# A minibinder against a flavodoxin-like fold domain-containing protein

The surface covered by the binder was a helical stretch near the target's C-terminus, together with a neighbouring patch where an earlier helix ran into a loop. The target was a flavodoxin-like fold domain-containing protein from Sphingomonas, and the binder was a 64-residue minibinder that faced it mainly with β-strands.

Target sequence: MLNVTPGDLHHLIVLGHPAPNSFNHAVASAYADSIRQCGQSPTIRDLYAIGFDPLLRAAERAEAADFRLSPDVEWELELVRTARVITLVYPIWFGMPPAIITGYVDRVLGAGLSATAIRHNKPHEMLENKDFVLVTTSGSTLPWLAERGQWEGMREAFDSYLETIFSFASVEHEHLDSIVTPLAQDYAAQCLGRVADRARLVCSRVLSRAHQQQKIDKLRKGT

Starting binder sequence: MEVDIEAIWKKGNIINFLYEDEDGDLQVVTVKREENGEFSYYSDNIEFVEKIKDQLEEKFEKVH

Predicted complex (target, then binder):
């Protein structure tokens, strides 16, 4: 018999910032703390701190004749499999995610996914129906990022595309602009408050889905 | 409008409430009481939550 236990709802938070005391670290911590306050279970993967290698190997390509997953990828995939929510936390550099974040997409989230499977629109076996959340920072303002369509272009090429090919149930993006040194204390607190609010919304969503799924499962068994 | 609302989890100033929407689907709304006494609501269906917010706040005070 299954009962909904909030502690069984896992969130994988992938953090990509090279400076160990960065504002992005504070963002990831505030996000995780809010998840714990909701009784759910966060895990932070600080990619720079664990020395994550962003380089996809030839044998890691899904089409390789000698295809195999590297041990570090297998480790990350266990965390991914368990998670209900995948959250990426990173600064926008040169209008893009950092290389280490795209490397996590290449090597871990994309593991074993062939061009043929994408072309045939097969639901992603491990990632389907998980929620995808992006929490990003920039030194520039959001209007500046949006001025020549760059903001929308980023969201289409990364957020929306990954939602589609990985079959995520949703994608959401919380962007914190004007993150500069020195950072005003009250603005930092406001940003961290927004991050905590985002986490509460995500927790409420996955808990709703868990309760609804339990109801559906009970009805199927009672037929 | 009245709906059956059940507090299913509580920690500090945060309570999760379970209710059944008009379609018969189970939904959770997270309600947080702010330091100034106002309430914050976290739900994908905020329009429905607005219709029942008085019930949520009353139940919050009884449970908290």
């Amino acid at each position: 018999m299954l009962n909904v236990t909030p502690g069984d709802l896992h969130h994988l938070i992938v953090l990509g910032h090279p400076a160990p005391n960065s504002f992005n670290h504070a963002v990831a911590s505030a996000y995780a703390d809010s998840i714990r306050q909701c009784g759910q279970s966060p895990t932070i993967r600080d990619l720079y701190a664990i020395g994550f290698d962003p380089l996809l190997r030839a044998a890691e390509r899904a089409e390789a004749a000698d295809f195999r997953l590297s041990p570090d990828v297998e480790w990350e995939l266990e965390l991914v499999r368990t998670a209900r929510v995948i959250t990426l936390v990173y600064p926008i550099w040169f209008g893009m995610p950092p290389a280490i974040i795209t490397g996590y997409v290449d090597r871990v989230l994309g593991a074993g996914l062939s061009a043929t499977a994408i072309r045939h629109n097969k639901p992603h076996e491990m990632l389907e129906n998980k929620d995808f959340v992006l929490v990003t920072t920039s030194g520039s303002t959001l209007p500046w990022l949006a001025e020549r369509g760059q903001w929308e272009g980023m969201r289409e090429a990364f957020d929306s595309y990954l939602e589609t090919i990985f079959s995520f149930a949703s994608v959401e993006h919380e962007h914190l602009d004007s993150i500069v040194t020195p950072l005003a204390q009250d603005y930092a607190a406001q940003c961290l408050g927004r991050v905590a609010d985002r986490a509460r919304l995500v927790c409420s969503r996955v808990l709703s889905r868990a309760h609804q799924q339990q109801k559906i499962d009970k009805l199927r068994k009672g037929t | 409008m009245e709906v059956d609302i059940e507090a299913i989890w509580k920690k500090g100033n945060i309570i999760n409430f379970l209710y059944e929407d008009e379609d018969g689907d189970l939904q959770v709304v997270t309600v947080k009481r702010e330091e100034n006494g106002e309430f914050s609501y976290y739900s994908d269906n905020i329009e429905f939550v607005e219709k029942i917010k008085d019930q949520l706040e009353e139940k919050f005070e009884k449970v908290h």

All structures and changes in binding described here were computed, and none was measured at the bench. Each trial made one substitution in the parent, meaning the best design up to that point, and was judged against it.

## Around the target's Leu207 and His211

Trial 1 made I8V in the binder's first strand, where Ile8 rested against the target's His211. Predicted binding was about level with the parent, which was retained. Val8 only grazed His211, but the binder's Val28 now reached that residue. The binder's Trp9 gained the target's Pro6, and its Ile14 replaced Trp9 and Lys11 against the target's Gln37. These shifts may have offset the loss of a methyl group.

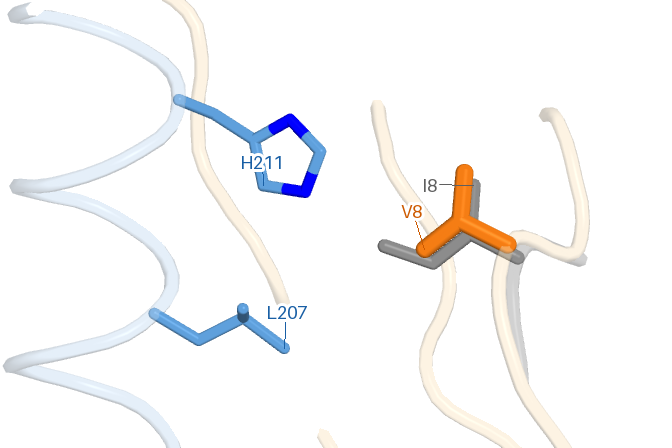
I8V beside the target's Leu207 and His211, with the old side chain in gray, the new one in orange and target residues in blue. Each close-up shows one of several predicted models, with close polar atoms joined by dashes; some don't hold up in repeat predictions, and the text doesn't count them.

Trial 2, L18V, shortened a second-strand leucine that also lay against the target's His211. In silico, the substitution sharply lowered affinity. No reliable bound arrangement emerged, so new contacts could not be read. Valine, which branches close to the backbone, probably lacked the reach to cover the histidine ring.

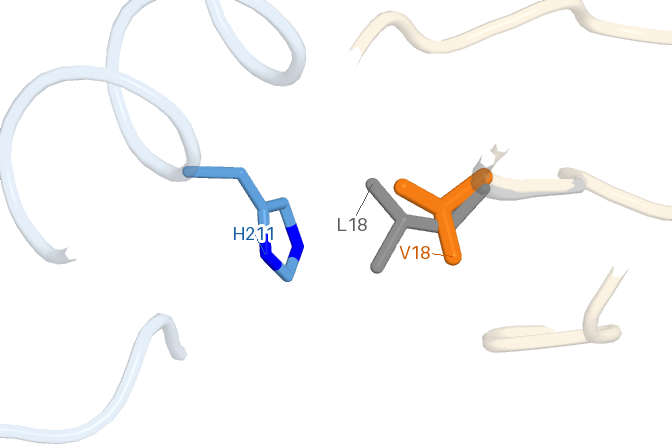
L18V overlaid on the parent's pose, with the target's His211.

Trial 3 introduced V28H in the third strand. The binder's Val28 sat against the target's Leu207 and Ser208 and made backbone hydrogen bonds to Ser204 and Ser208. Relative to the parent, the variant was predicted to be a far poorer binder. It could not be placed with confidence, perhaps because a bulky, polar ring fitted badly where a compact hydrocarbon had met the helix.

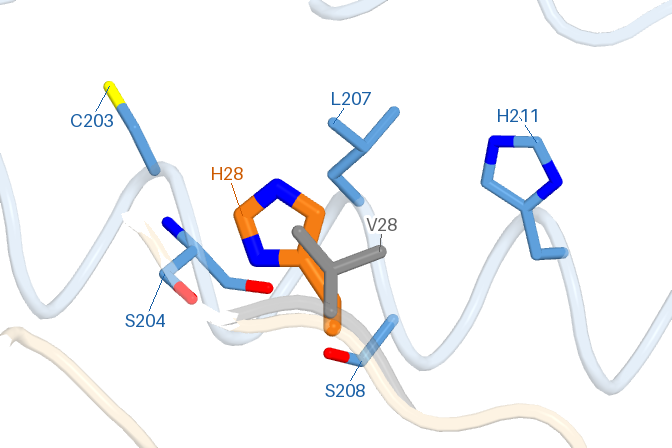
V28H overlaid on the parent's pose, with the target's Ser204, Leu207, Ser208 and His211.

## Charged residues along the target's helix

Trial 4, D44T, changed a binder loop aspartate that lay against the target's Arg205 and formed a salt bridge with it. The result was a large loss of predicted affinity. The modelled complex was uncertain, but neutral threonine cannot form a salt bridge, which suggested that the charge pair mattered.

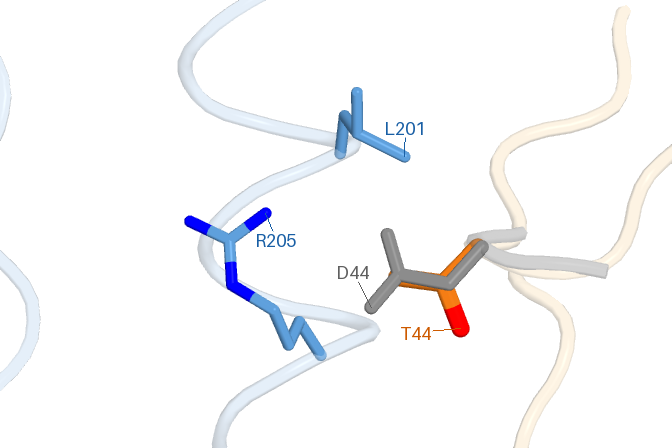
D44T near the target's Leu201 and Arg205.

Trial 5 made Y42V in the fourth strand. The binder's Tyr42 leaned on the target's Asp197 and Arg200, hydrogen-bonded to Asp197, and made a backbone hydrogen bond to Ser204. Computed binding went down steeply, leaving no dependable picture of the complex. Valine has neither the broad ring nor the hydroxyl, and either loss could have been responsible.

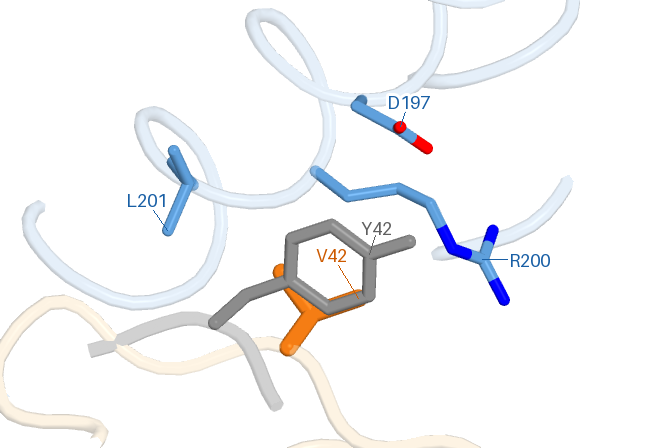
Y42V with the target's Asp197, Arg200 and Leu201.

Trial 6, E20I, replaced the second-strand glutamate that formed a salt bridge with the target's Lys215. With this substitution on the binder, predicted binding was far below the parent's. The binder's position was unresolved. Isoleucine presumably left the lysine without a charged partner and offered little in exchange.

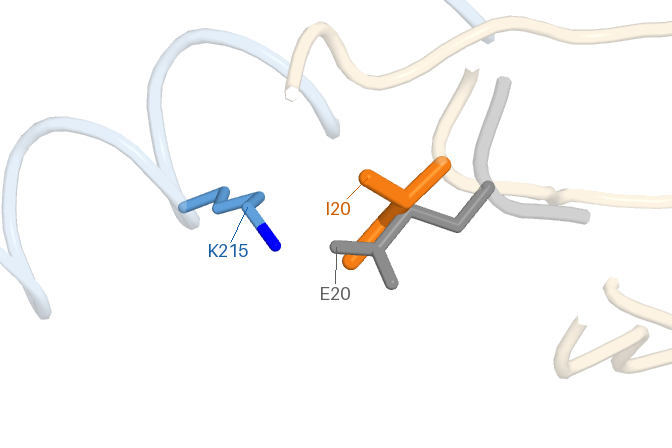
E20I beside the target's Lys215.

Trial 7 introduced S43E in a binder loop, where serine only brushed the target's Leu201 and Ser204. By calculation, the substitution was expected to lower affinity greatly. No trustworthy complex was obtained, and serine's faint contacts did not explain the result. There may have been too little room for a longer, charged side chain.

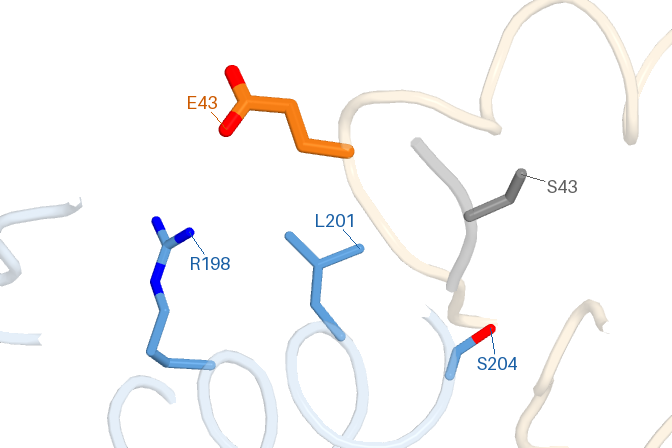
S43E overlaid on the parent's pose, with the target's Arg198, Leu201 and Ser204.

Trial 8, K32D, reversed the charge of a third-strand lysine that lay against the target's Arg200, positive beside positive. This made the design a much poorer binder than the parent in the prediction, with no settled placement. Charge alone would have favored aspartate, so the long side chain's contact with Arg200 probably mattered more than the repulsion.

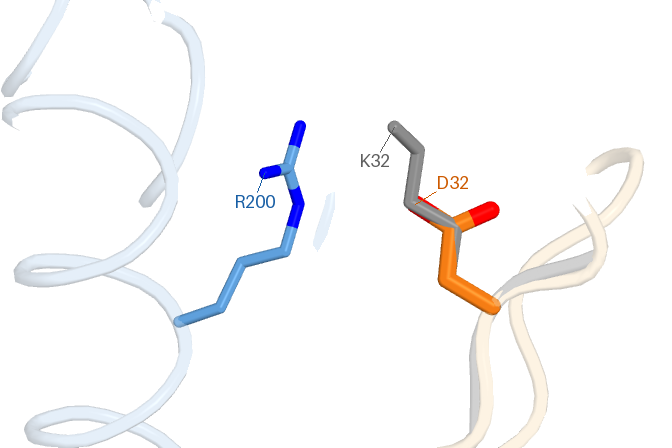
K32D overlaid on the parent's pose, with the target's Arg200.

Trial 9 made E20R at the binder's Glu20, the salt-bridge partner of the target's Lys215. The variant showed a large predicted affinity loss, and its contacts could not be assigned. Since a hydrophobic and a positive replacement had both fared badly, the negative charge seemed to be what this position supplied.

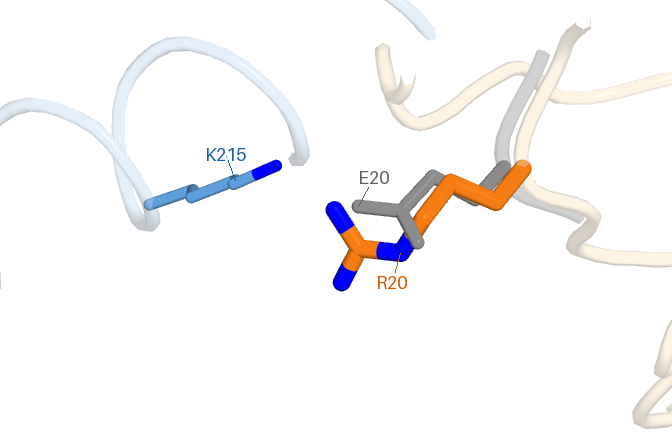
E20R overlaid on the parent's pose, with the target's Lys215.

Trial 10, K32R, exchanged the binder's lysine against the target's Arg200 for another positive residue. Predicted binding went up, and this variant replaced the starting design as the parent. Arg32 still lay against Arg200, with the like charges close. Elsewhere, the binder's Trp9 and Lys11 left the target's Gln37: Trp9 reached the target's Pro6, and Lys11 hydrogen-bonded to the backbone of its Arg36. The binder's Ile14 now met Gln37. The flat guanidinium groups of arginines can stack despite their charge, which might explain the gain, although the distant shifts could also have contributed.

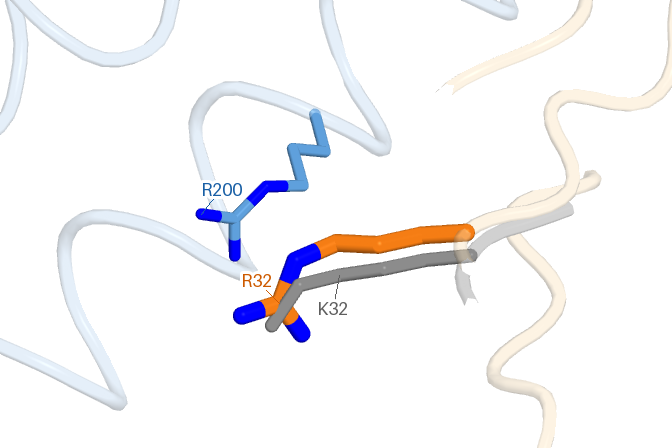
K32R beside the target's Arg200.

Trial 11, R32L, put leucine in place of the new parent's arginine against the target's Arg200. Modelled binding was down by a wide margin, and no clear bound orientation emerged. Both reversing and removing the positive charge had now been costly, suggesting that the position needed a long, basic side chain.

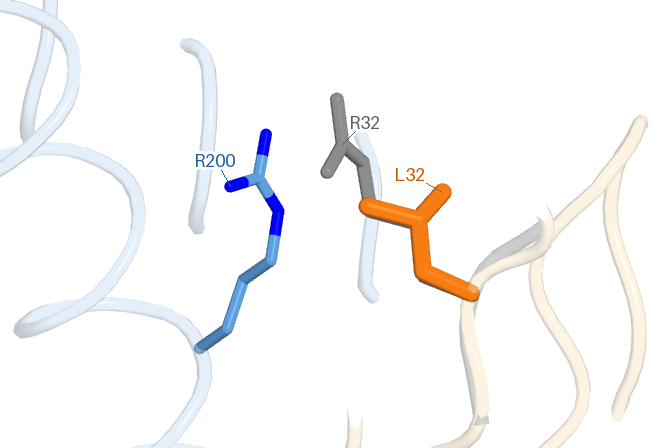
R32L overlaid on the parent's pose, with the target's Arg200.

## The binder's second and third strands

Trial 12 made I14V in the second strand, where the parent's Ile14 touched the target's Gln37. In silico, the substitution lowered affinity. Val14 kept no consistent contact with the target, so isoleucine's extra methyl group probably provided the necessary reach.

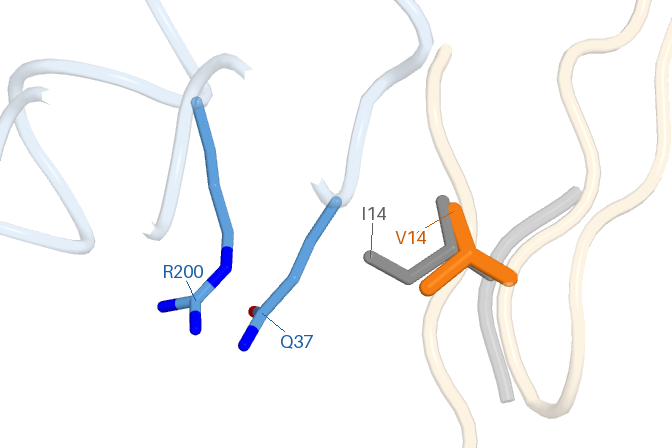
I14V with the target's Gln37 and Arg200.

Trial 13, L18T, placed a small polar residue where the binder's Leu18 met the target's His211. Compared with the parent, the variant was computed to be a far poorer binder. Thr18 had no lasting contact with the target, and the binder's Leu26 lost the target's Lys215, although its Val28 picked up His211. Like valine at position 18, threonine was probably too short to do leucine's job.

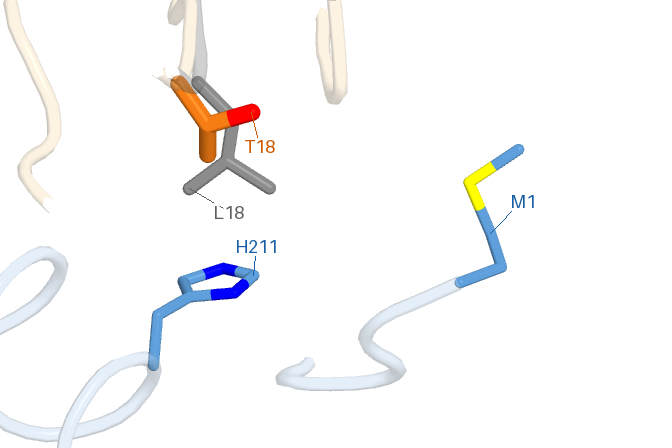
L18T with the target's Met1 and His211.

Trial 14, V28T, swapped a methyl for a hydroxyl on the binder valine that rested on the target's Leu207 and Ser208 and made backbone hydrogen bonds to Ser204 and Ser208. A large loss of predicted affinity followed, with no reliable geometry to inspect. Because threonine is nearly the same shape as valine, polarity was the likely problem, as it may also have been for histidine.

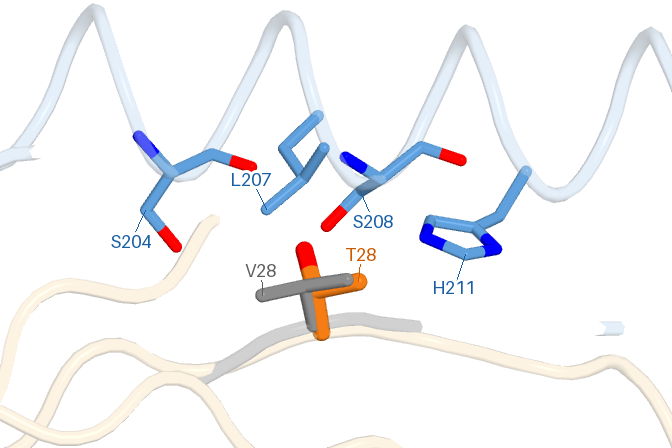
V28T overlaid on the parent's pose, with the target's Ser204, Leu207, Ser208 and His211.

Trial 15 introduced N16Y in the second strand, where the binder's Asn16 touched the target's Leu207. Predicted binding rose, and the substitution was kept. Tyr16 retained Leu207, extended to the target's Pro6 and Cys38, and hydrogen-bonded to its Gln40 and the Cys38 backbone. The target's Ser204 lost its bond to the binder's Val28 and gained hydrogen bonds with the binder's Thr30, including through the backbone. The tyrosine probably helped by bridging the helix and the neighbouring patch, covering nonpolar surface while finding partners for its hydroxyl.

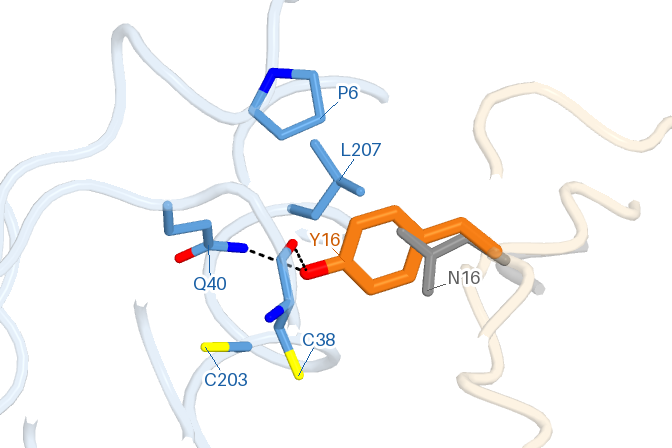
N16Y among the target's Pro6, Cys38, Gln40, Cys203 and Leu207.

## The interface as a whole

The best design carried K32R and N16Y. It was predicted to bind far better than the starting design, and its interface was modelled with confidence.

Final binder sequence: MEVDIEAIWKKGNIIYFLYEDEDGDLQVVTVRREENGEFSYYSDNIEFVEKIKDQLEEKFEKVH

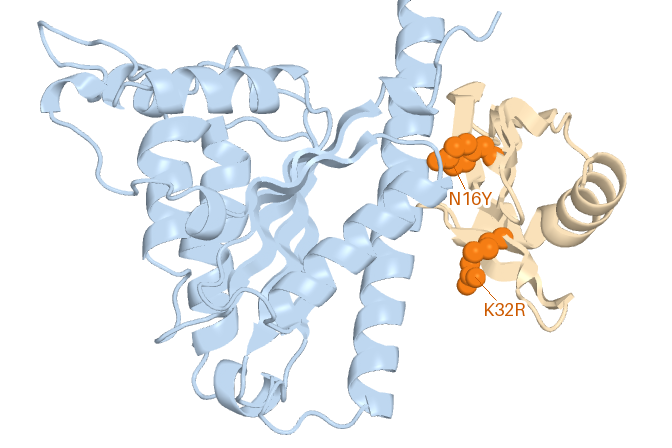
The final complex, with the target in pale blue, the binder in pale orange and the side chains introduced by N16Y and K32R as orange spheres.

At the centre of the interface, the predictions favored tyrosine at binder position 16, spanning the target's Leu207, Pro6 and Cys38. Around it they favored nonpolar side chains of particular sizes: valine at 28 against the target's Leu207 and Ser208, leucine at 18 against His211, and isoleucine at 14 against Gln37. Binder position 8 accepted either isoleucine or valine.

Along the helix, the predictions favored acidic residues at binder positions 20 and 44, paired with the target's Lys215 and Arg205, and tyrosine at 42 over its Asp197 and Arg200. At binder position 32, arginine did best, followed by lysine, despite the target's adjacent positive charge. The changes to avoid, by these predictions, were shortening the side chains at binder positions 14, 18 or 42, making 28 polar, breaking either salt bridge, replacing the small Ser43 with glutamate, and giving up the long, basic residue at 32.